# Reading a nanobody's interface with a bacterial Fe-S oxidoreductase

The starting design is a nanobody that rests its three binding loops, the CDRs, against helices and a neighbouring loop of a bacterial Fe-S oxidoreductase.

Target sequence: MKGDAAMRHDLDTLFAAIDQAFNSVRQTHPEEITCKKGCADCCQAVFDVSWAEAVNLQAHFQRLAPSVQKQIAKAAQEARQAWEQFRASGLDPAVARIRCPLLDGQGLCLCYEARPINCRTYGIPTVIDGKGHVCGLSGFEPGQAYPTVNLAALQQTLYDLSVQLAGKEKGGRRWPIALVILDDRVTTEKHNAKAQRQHTEIKG

Starting nanobody: QVQLVESGGGLVQAGGSLRLSCAASGSDHPIIQMGWYRQAPGKQRELVAAINLLGSTRYADSVKGRFTLSRDNAKNTVYLQMNSLKPEDTAVYYCNVSQNIDYWGQGTQVTVSS

Co-folded model of the target and the binder:
Amino acid sequence: MKGDAAMRHDLDTLFAAIDQAFNSVRQTHPEEITCKKGCADCCQAVFDVSWAEAVNLQAHFQRLAPSVQKQIAKAAQEARQAWEQFRASGLDPAVARIRCPLLDGQGLCLCYEARPINCRTYGIPTVIDGKGHVCGLSGFEPGQAYPTVNLAALQQTLYDLSVQLAGKEKGGRRWPIALVILDDRVTTEKHNAKAQRQHTEIKG
Amino acid sequence: QVQLVESGGGLVQAGGSLRLSCAASGSDHPIIQMGWYRQAPGKQRELVAAINLLGSTRYADSVKGRFTLSRDNAKNTVYLQMNSLKPEDTAVYYCNVSQNIDYWGQGTQVTVSS
């Protein structure tokens, strides 16, 4: 299995490729990209992350000042409660608007350098299995052809890396950011499990 | 932006081998995934094999153990070594490159006779 340094290298490679794709779209469509400091629309969407992203986020979180860690942990408890209430509603997870615990009072991400791929691609056109998406605050118009990031391929890359590093049980699951902050079991190394029943998870 | 050059298809007897090649050129952007899809008459296009930018490969269940995908990073070229070919492998094979968008080759016919 790959070590921690190898995982970080693989994540840096992936993040650099995504940032370059974002910059390519910015160069050809600068007026349509509206992302700027203080814009936090992506920070109100429900995000869960791959295991590899969760480990990276938790490592960055643990290097923050203790007072900032406490601030984030409090926000994570609120996000978890909001998520539990939302799940009880029976509504489609895709419509949830739950504040990310990593968002500060100025609309900036406290773990910006560790942003998951969904946060990195939010401001440009993406596609998953033929279904396109654009940020509602962007200038990208529905029905027009744009350079579009294949988000499914990126998500599959992270899934494969996560399973390789943590096994199918932990690595094959999505991890809510609030739980990454509150529950250090995400980063606890786990030996390959004996044959065990897998839980069926429904994620939107 | 990206240009794809495919080669290597043809007619072969069952049990035989073919090697498909796809070279990508034209852009400085990182390639997220390269691979091969195939489409038989009357069927939907399906993934055959893909390799991502981290070097991990995926294969359709129907080709595991028989097909091997490899990549020459210096040439941005992928190769699909197709061994133990079956008549069911008969299809048009399309190179796919994922970058900022998906690019597709023109397709190459592979025909496996019994």

Every structure and outcome here is a model's prediction, not an experimental result. Numbering is sequential along each chain and follows no antibody scheme.

In CDR1, His29 and Pro30 lie against the target's helical Ala17, Gln20 and Ser24. In CDR2, Leu53 and Leu54 cover target Asp10, Thr13, Leu14 and Thr157. CDR3 hydrogen-bonds to the target loop from Thr148 to Asn150. All mutations are in the nanobody, and each variant is compared with the parent sequence, the best design up to that point.

## 1. p.Leu53Ile + p.Asn100Leu

Does this pair hurt predicted binding? No, it helps, and both mutations are kept.

Asn100 held the target loop through its backbone. Leu100 keeps the bond to target Thr148 and adds packing against Ala21, Val25 and Pro147, a nonpolar patch that plausibly suits leucine. Ile53 retains target Thr13 but lets go of Leu14. Neither mutation can be credited alone.

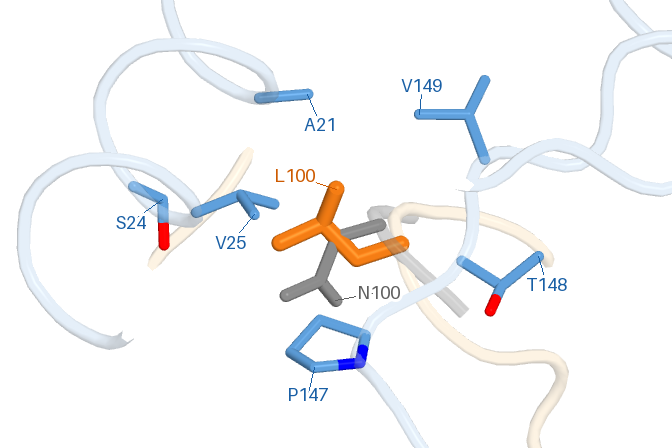
The p.Asn100Leu site, with the old side chain gray, the new one orange, and target residues including Ala21, Val25 and Pro147 blue. Dashes in these pictures mark polar contacts in a single prediction; the description keeps to bonds found in a majority of the models.

## 2. p.His29Leu

Is this variant predicted to bind more strongly or more weakly than the parent sequence? More strongly, so Leu29 stays.

His29 hydrogen-bonded to target Ser24. Leucine gives up that bond but packs against both Ser24 and Gln20. The broader fit along the helix apparently outweighs the polar contact, even though binder Leu100 also loses its backbone bond to target Thr148.

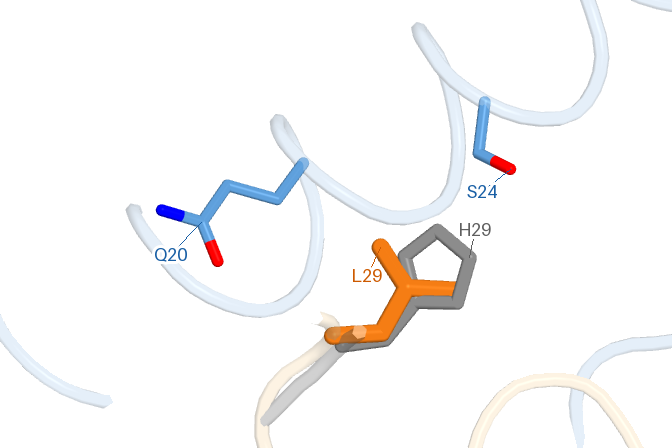
The p.His29Leu site beside target Gln20 and Ser24.

## 3. p.Gln33Ile + p.Ser56Arg + p.Ile101Gly

Could you say whether this variant should bind more tightly or more loosely? More tightly, by prediction, and all three mutations carry forward.

In CDR1, Gln33 had no lasting contact, whereas Ile33 reaches target Ala153. Ser56 only grazed target Asp160; the longer, positive Arg56 lies against that acidic residue. Gly101 surrenders isoleucine's packing on target Pro147 and Thr148. The new contacts may repay that loss, but the contributions cannot be separated.

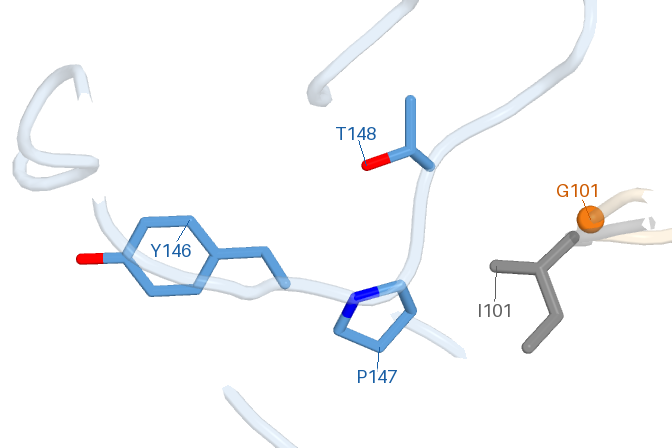
The p.Ile101Gly site near target Tyr146, Pro147 and Thr148.

## 4. p.Ile53Tyr + p.Arg58His + p.Ser98His

Is this set positive, negative or null for predicted affinity? Strongly negative, and it is dropped.

The variant cannot be placed reliably on the target. In the parent sequence, Ile53 touches target Thr13, Arg58 forms a salt bridge with Asp160, and Ser98 brushes Asn150 and Ala153. Tyrosine may crowd the helix, and the shorter, mostly neutral histidine is unlikely to preserve the salt bridge.

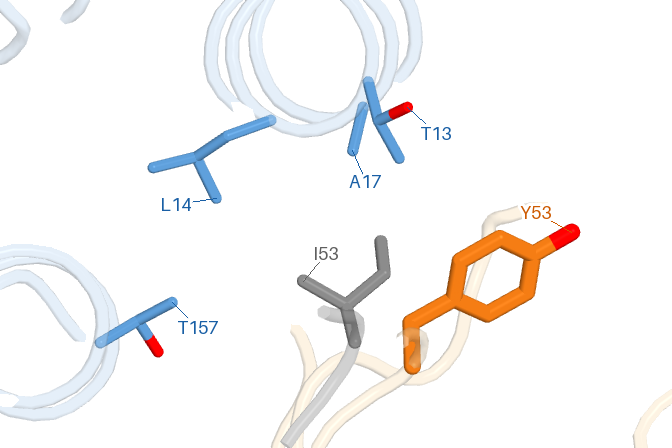
The p.Ile53Tyr site, with the variant overlaid on the earlier pose, near target Thr13, Leu14 and Ala17.

## 5. p.Leu29Ile + p.Leu100Thr + p.Gly101Trp

True or false: this variant and the parent sequence bind about equally? False; it is predicted to bind far worse and is set aside.

Residue 29 leaves target Gln20 and Ser24 for Ala21 and Pro147. Thr100 hydrogen-bonds to the backbone of target Thr148 but lacks leucine's packing on Val25, Pro147 and Val149. Trp101 finds no stable partner. Binder Asp102 also loses its bond to target Asn150, so the cost may be spread widely.

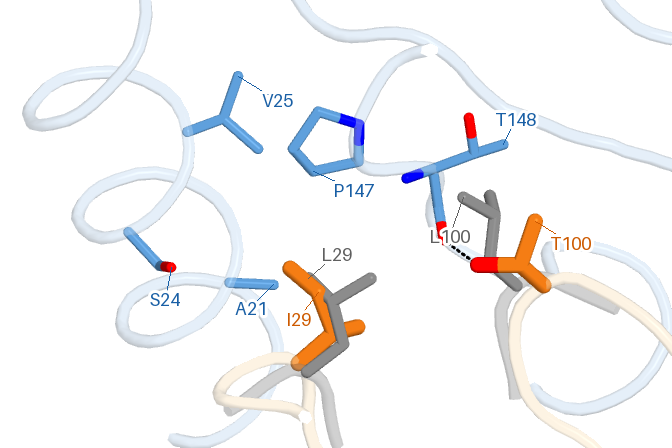
The p.Leu29Ile and p.Leu100Thr sites, with the old binder overlaid on the new pose, near target Ala21, Val25, Pro147 and Thr148.

## 6. p.Leu29Gly + p.Leu54Trp + p.Asp102Phe

Do these mutations hurt predicted binding? Yes, severely, and none is kept.

Trp54 covers much of leucine's old site and hydrogen-bonds to the backbone of target Asp10. However, Gly29 has no side chain to lay along target Gln20 and Ser24, and neighbouring Pro30 loses its hold on the helix. Phe102 touches target Asn150 but cannot hydrogen-bond as aspartate did. These losses could mask any benefit from tryptophan.

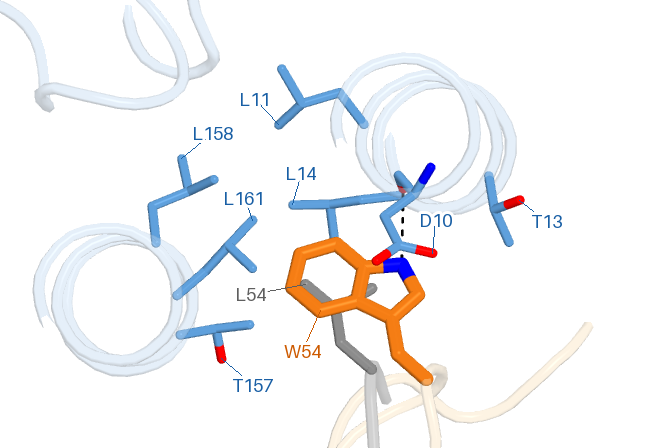
The p.Leu54Trp site among target Asp10, Leu14, Thr157 and Leu161.

## 7. p.Ile53Tyr + p.Leu54Arg + p.Arg56Gln

Which describes this variant, a stronger predicted binder or a weaker one? A much weaker one, so the parent sequence stands.

No dependable pose emerges. Arg54 puts a charge where leucine packed against a partly nonpolar surface including target Thr13, Thr157 and Leu161, while Gln56 removes the charge beside Asp160. Tyr53 again accompanies a large drop, though it is never tested alone.

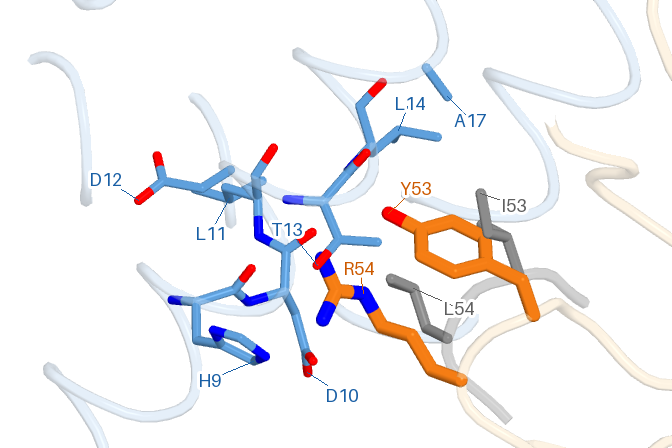
The p.Ile53Tyr and p.Leu54Arg sites, with the variant overlaid on the earlier pose, near target Asp10, Thr13 and Leu14.

## 8. p.Gln99Glu + p.Leu100Asn

Would you expect tighter or looser binding here? The prediction is looser, and the pair is discarded.

Of leucine's target partners, Asn100 retains only Thr148. Glu99, replacing a glutamine with no firm contact, merely skims target Val127 and Asn150. The nanobody shifts, carrying Leu29 from target Gln20 and Ser24 to Ala21, Pro147 and Thr148. Here CDR3 seems to give up packing for little in return.

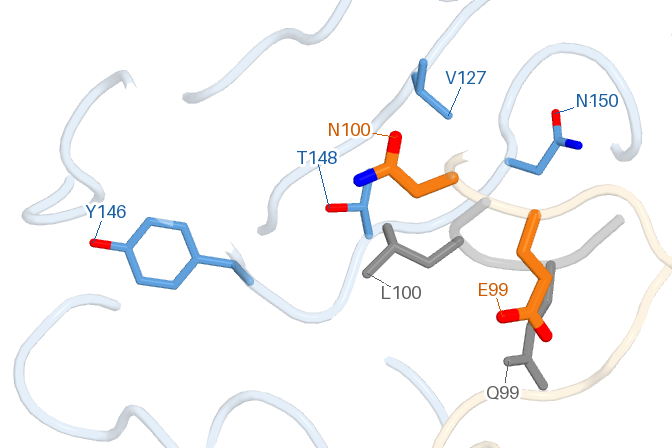
The p.Gln99Glu and p.Leu100Asn sites, with the old binder overlaid on the new pose, near target Val127, Thr148 and Asn150.

## 9. p.Ile33Met + p.Leu54Gly + p.Leu100Ile

How would you rate these for affinity: positive, negative or null? Most likely very negative, and they are not retained.

The prediction settles on no trustworthy pose. Gly54 removes the side chain that spanned target Asp10, Thr13, Thr157 and Leu161, a plausible cause. The other mutations reshape residues that touched target Ala153 and the Val25 patch, and may also contribute.

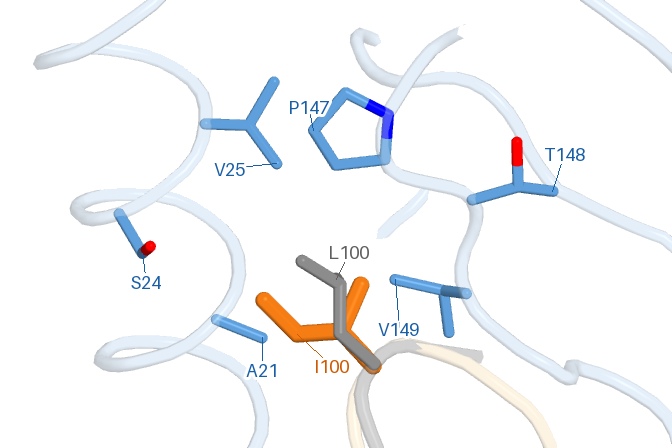
The p.Leu100Ile site near target Val25, Pro147, Thr148 and Val149.

## 10. p.Arg56Phe + p.Arg58His + p.Gly101Glu

Suppose someone claims this variant matches the parent sequence: true or false? False; predicted binding is far worse, and the parent sequence remains.

Again the nanobody has no convincing placement. Both arginines beside target Asp160 are gone, and Glu101 adds an acid where glycine just grazed target Thr148. Lost charge complementarity is a reasonable, unproven explanation.

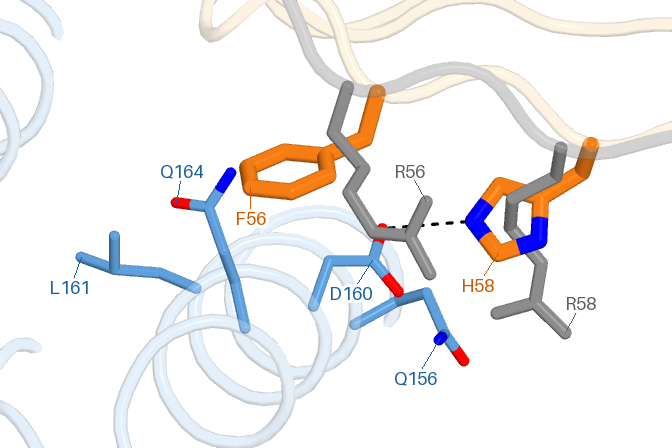
The p.Arg56Phe and p.Arg58His sites near target Gln156, Asp160 and Gln164.

## 11. p.Asp28Ile

Does this CDR1 mutation harm predicted binding? Yes, greatly, so Asp28 stays.

Aspartate hardly touched target Gln20. Isoleucine packs on target Ser24 and Pro147, and its backbone bonds to Ser24. But the pose shifts: binder Leu29 leaves target Gln20 and Ser24 for Ala21, Pro147 and Thr148, and binder Pro30 loses Gln20. The contacts alone do not explain so large a drop.

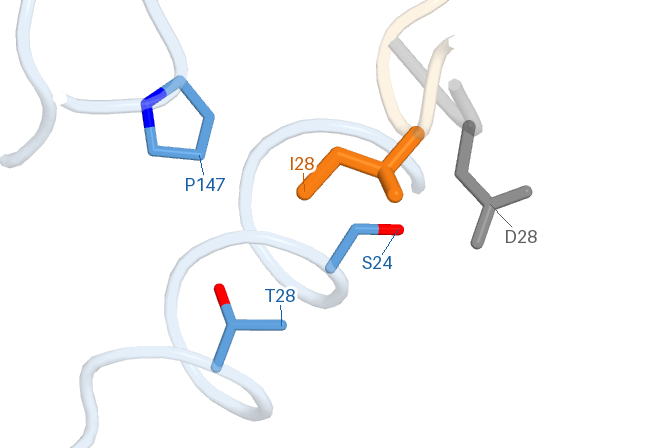
The p.Asp28Ile site, with the old binder overlaid on the new pose, near target Ser24, Thr28 and Pro147.

## 12. p.Ile33Met + p.Arg58Lys + p.Leu100Ile

Is this a stronger or a weaker binder than the parent sequence? It is modelled as much weaker and goes no further.

Met33 loses target Ala153. Lys58 preserves the salt bridge to Asp160 but not the packing on Gln156. Ile100, branching closer to the backbone than leucine, keeps to the target loop and misses Val25. Even conservative swaps can evidently add up, despite a new salt bridge from binder Arg56 to target Asp10.

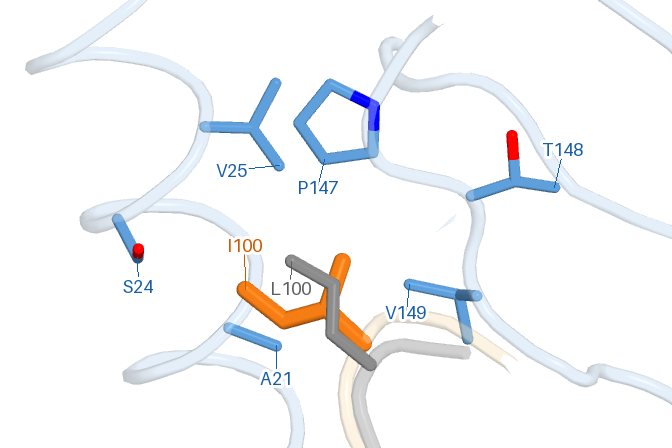
The p.Leu100Ile site beside target Val25, Pro147 and Val149.

## 13. p.Pro30Val

Can you tell whether this variant should bind more tightly or more loosely? Far more loosely, the prediction says, and it is set aside.

Val30 keeps proline's contacts with target Ala17 and Gln20 and adds Ala21. Its neighbour Leu29, however, comes off target Gln20 and Ser24. In this setting, proline's rigid ring may help hold Leu29 against the helix.

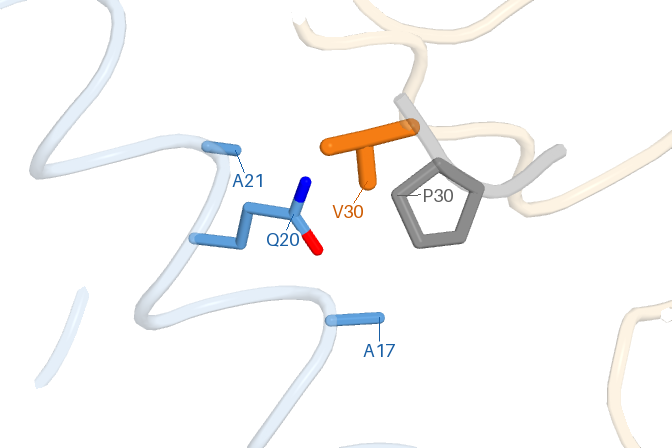
The p.Pro30Val site beside target Ala17, Gln20 and Ala21.

## 14. p.Thr57Ile

Is this mutation positive, negative or null for predicted affinity? Null, most likely, and the parent sequence is unchanged.

Neither side chain at this CDR2 position makes lasting contact with the target, so the added nonpolar surface presumably has nothing to cover. Binder Leu100 gains a backbone bond to target Val149, with no evident benefit.

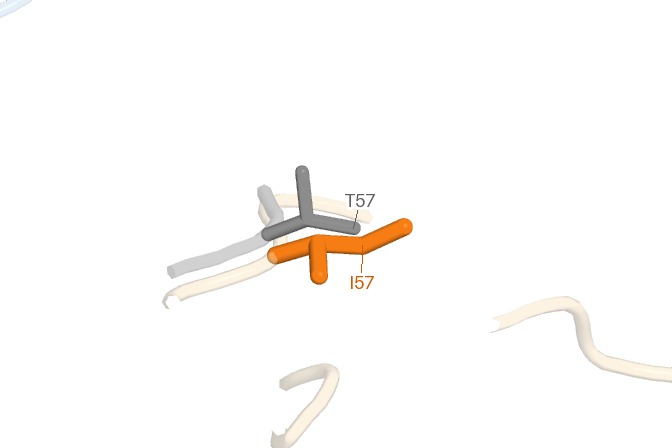
The p.Thr57Ile site, with no target residue near enough to draw.

## 15. p.Pro30Val + p.Ser98Asn + p.Leu100Asn

True or false: this variant binds about as well as the parent sequence? False; it is predicted to bind better, and all three mutations are kept.

The pose shifts. Asn100 abandons leucine's patch and hydrogen-bonds to target Asn150. Leu29 moves onto target Ala21 and Pro147, while binder Ser27 pairs its backbone with target Thr148. Val30 touches only target Ala17, and Asn98 has no steady partner.

Val30 and Asn100 each appeared in weaker variants, and Leu29 has made similar moves without benefit. The gain therefore seems to depend on the combination, perhaps because CDR1 takes over the loop while CDR3 gains a new anchor.

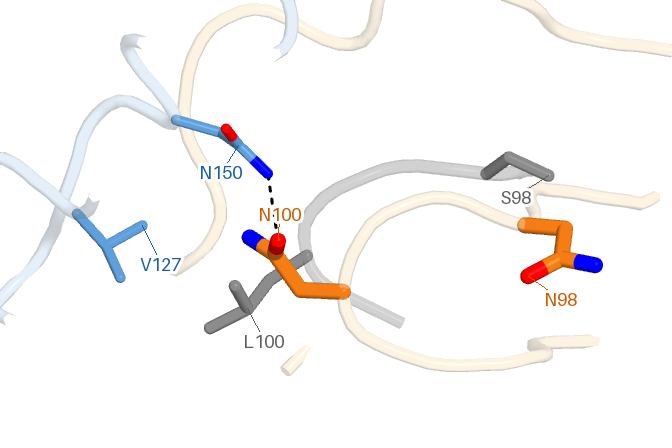
The p.Ser98Asn and p.Leu100Asn sites, with the old binder overlaid on the new pose, near target Val127 and Asn150.

## What the target wants from a binder

Variant 15 is the best design overall, with a confidently modelled interface and predicted binding far better than at the start.

Final nanobody: QVQLVESGGGLVQAGGSLRLSCAASGSDLVIIIMGWYRQAPGKQRELVAAINILGRTRYADSVKGRFTLSRDNAKNTVYLQMNSLKPEDTAVYYCNVNQNGDYWGQGTQVTVSS

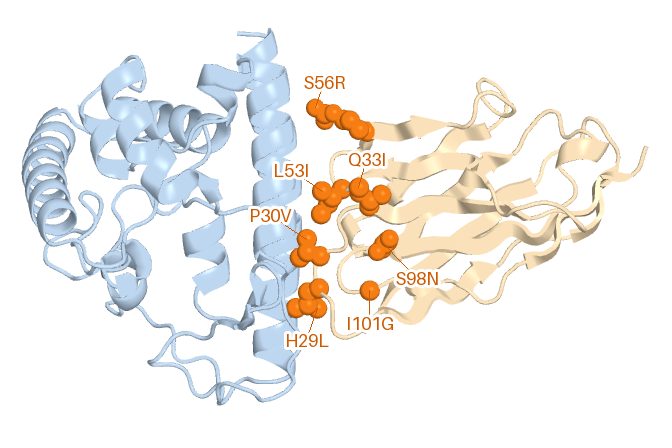
The final complex, with the target pale blue, the binder pale orange and side chains that differ from the start as orange spheres.

The predictions favor a nonpolar side chain on the target patch around Ala21 and Pro147, together with backbone pairing to Thr148. CDR3 supplies these in earlier designs, and CDR1 in the final one, through Leu29 and Ser27. Leu29 is the only mutation predicted to help on its own. With CDR1 in that place, a polar Asn100 suits target Asn150.

Along the helices, the favored design uses aliphatic residues: Val30 on target Ala17, Ile32 on Ala153, Ile53 on Leu14, and Leu54 across Asp10, Thr13 and Thr157. Positive charge in CDR2 suits the nearby acids, with Arg56 finally bridging to target Asp10 and hydrogen-bonding to Gln164.

The predictions disfavor Ile28, and Val30 introduced alone. On less direct evidence from combined mutations, they also argue against tyrosine at binder position 53, glycine or arginine at 54, and replacing the arginines at 56 and 58. Above all, they favor judging each side chain together with its neighbours and the pose they produce.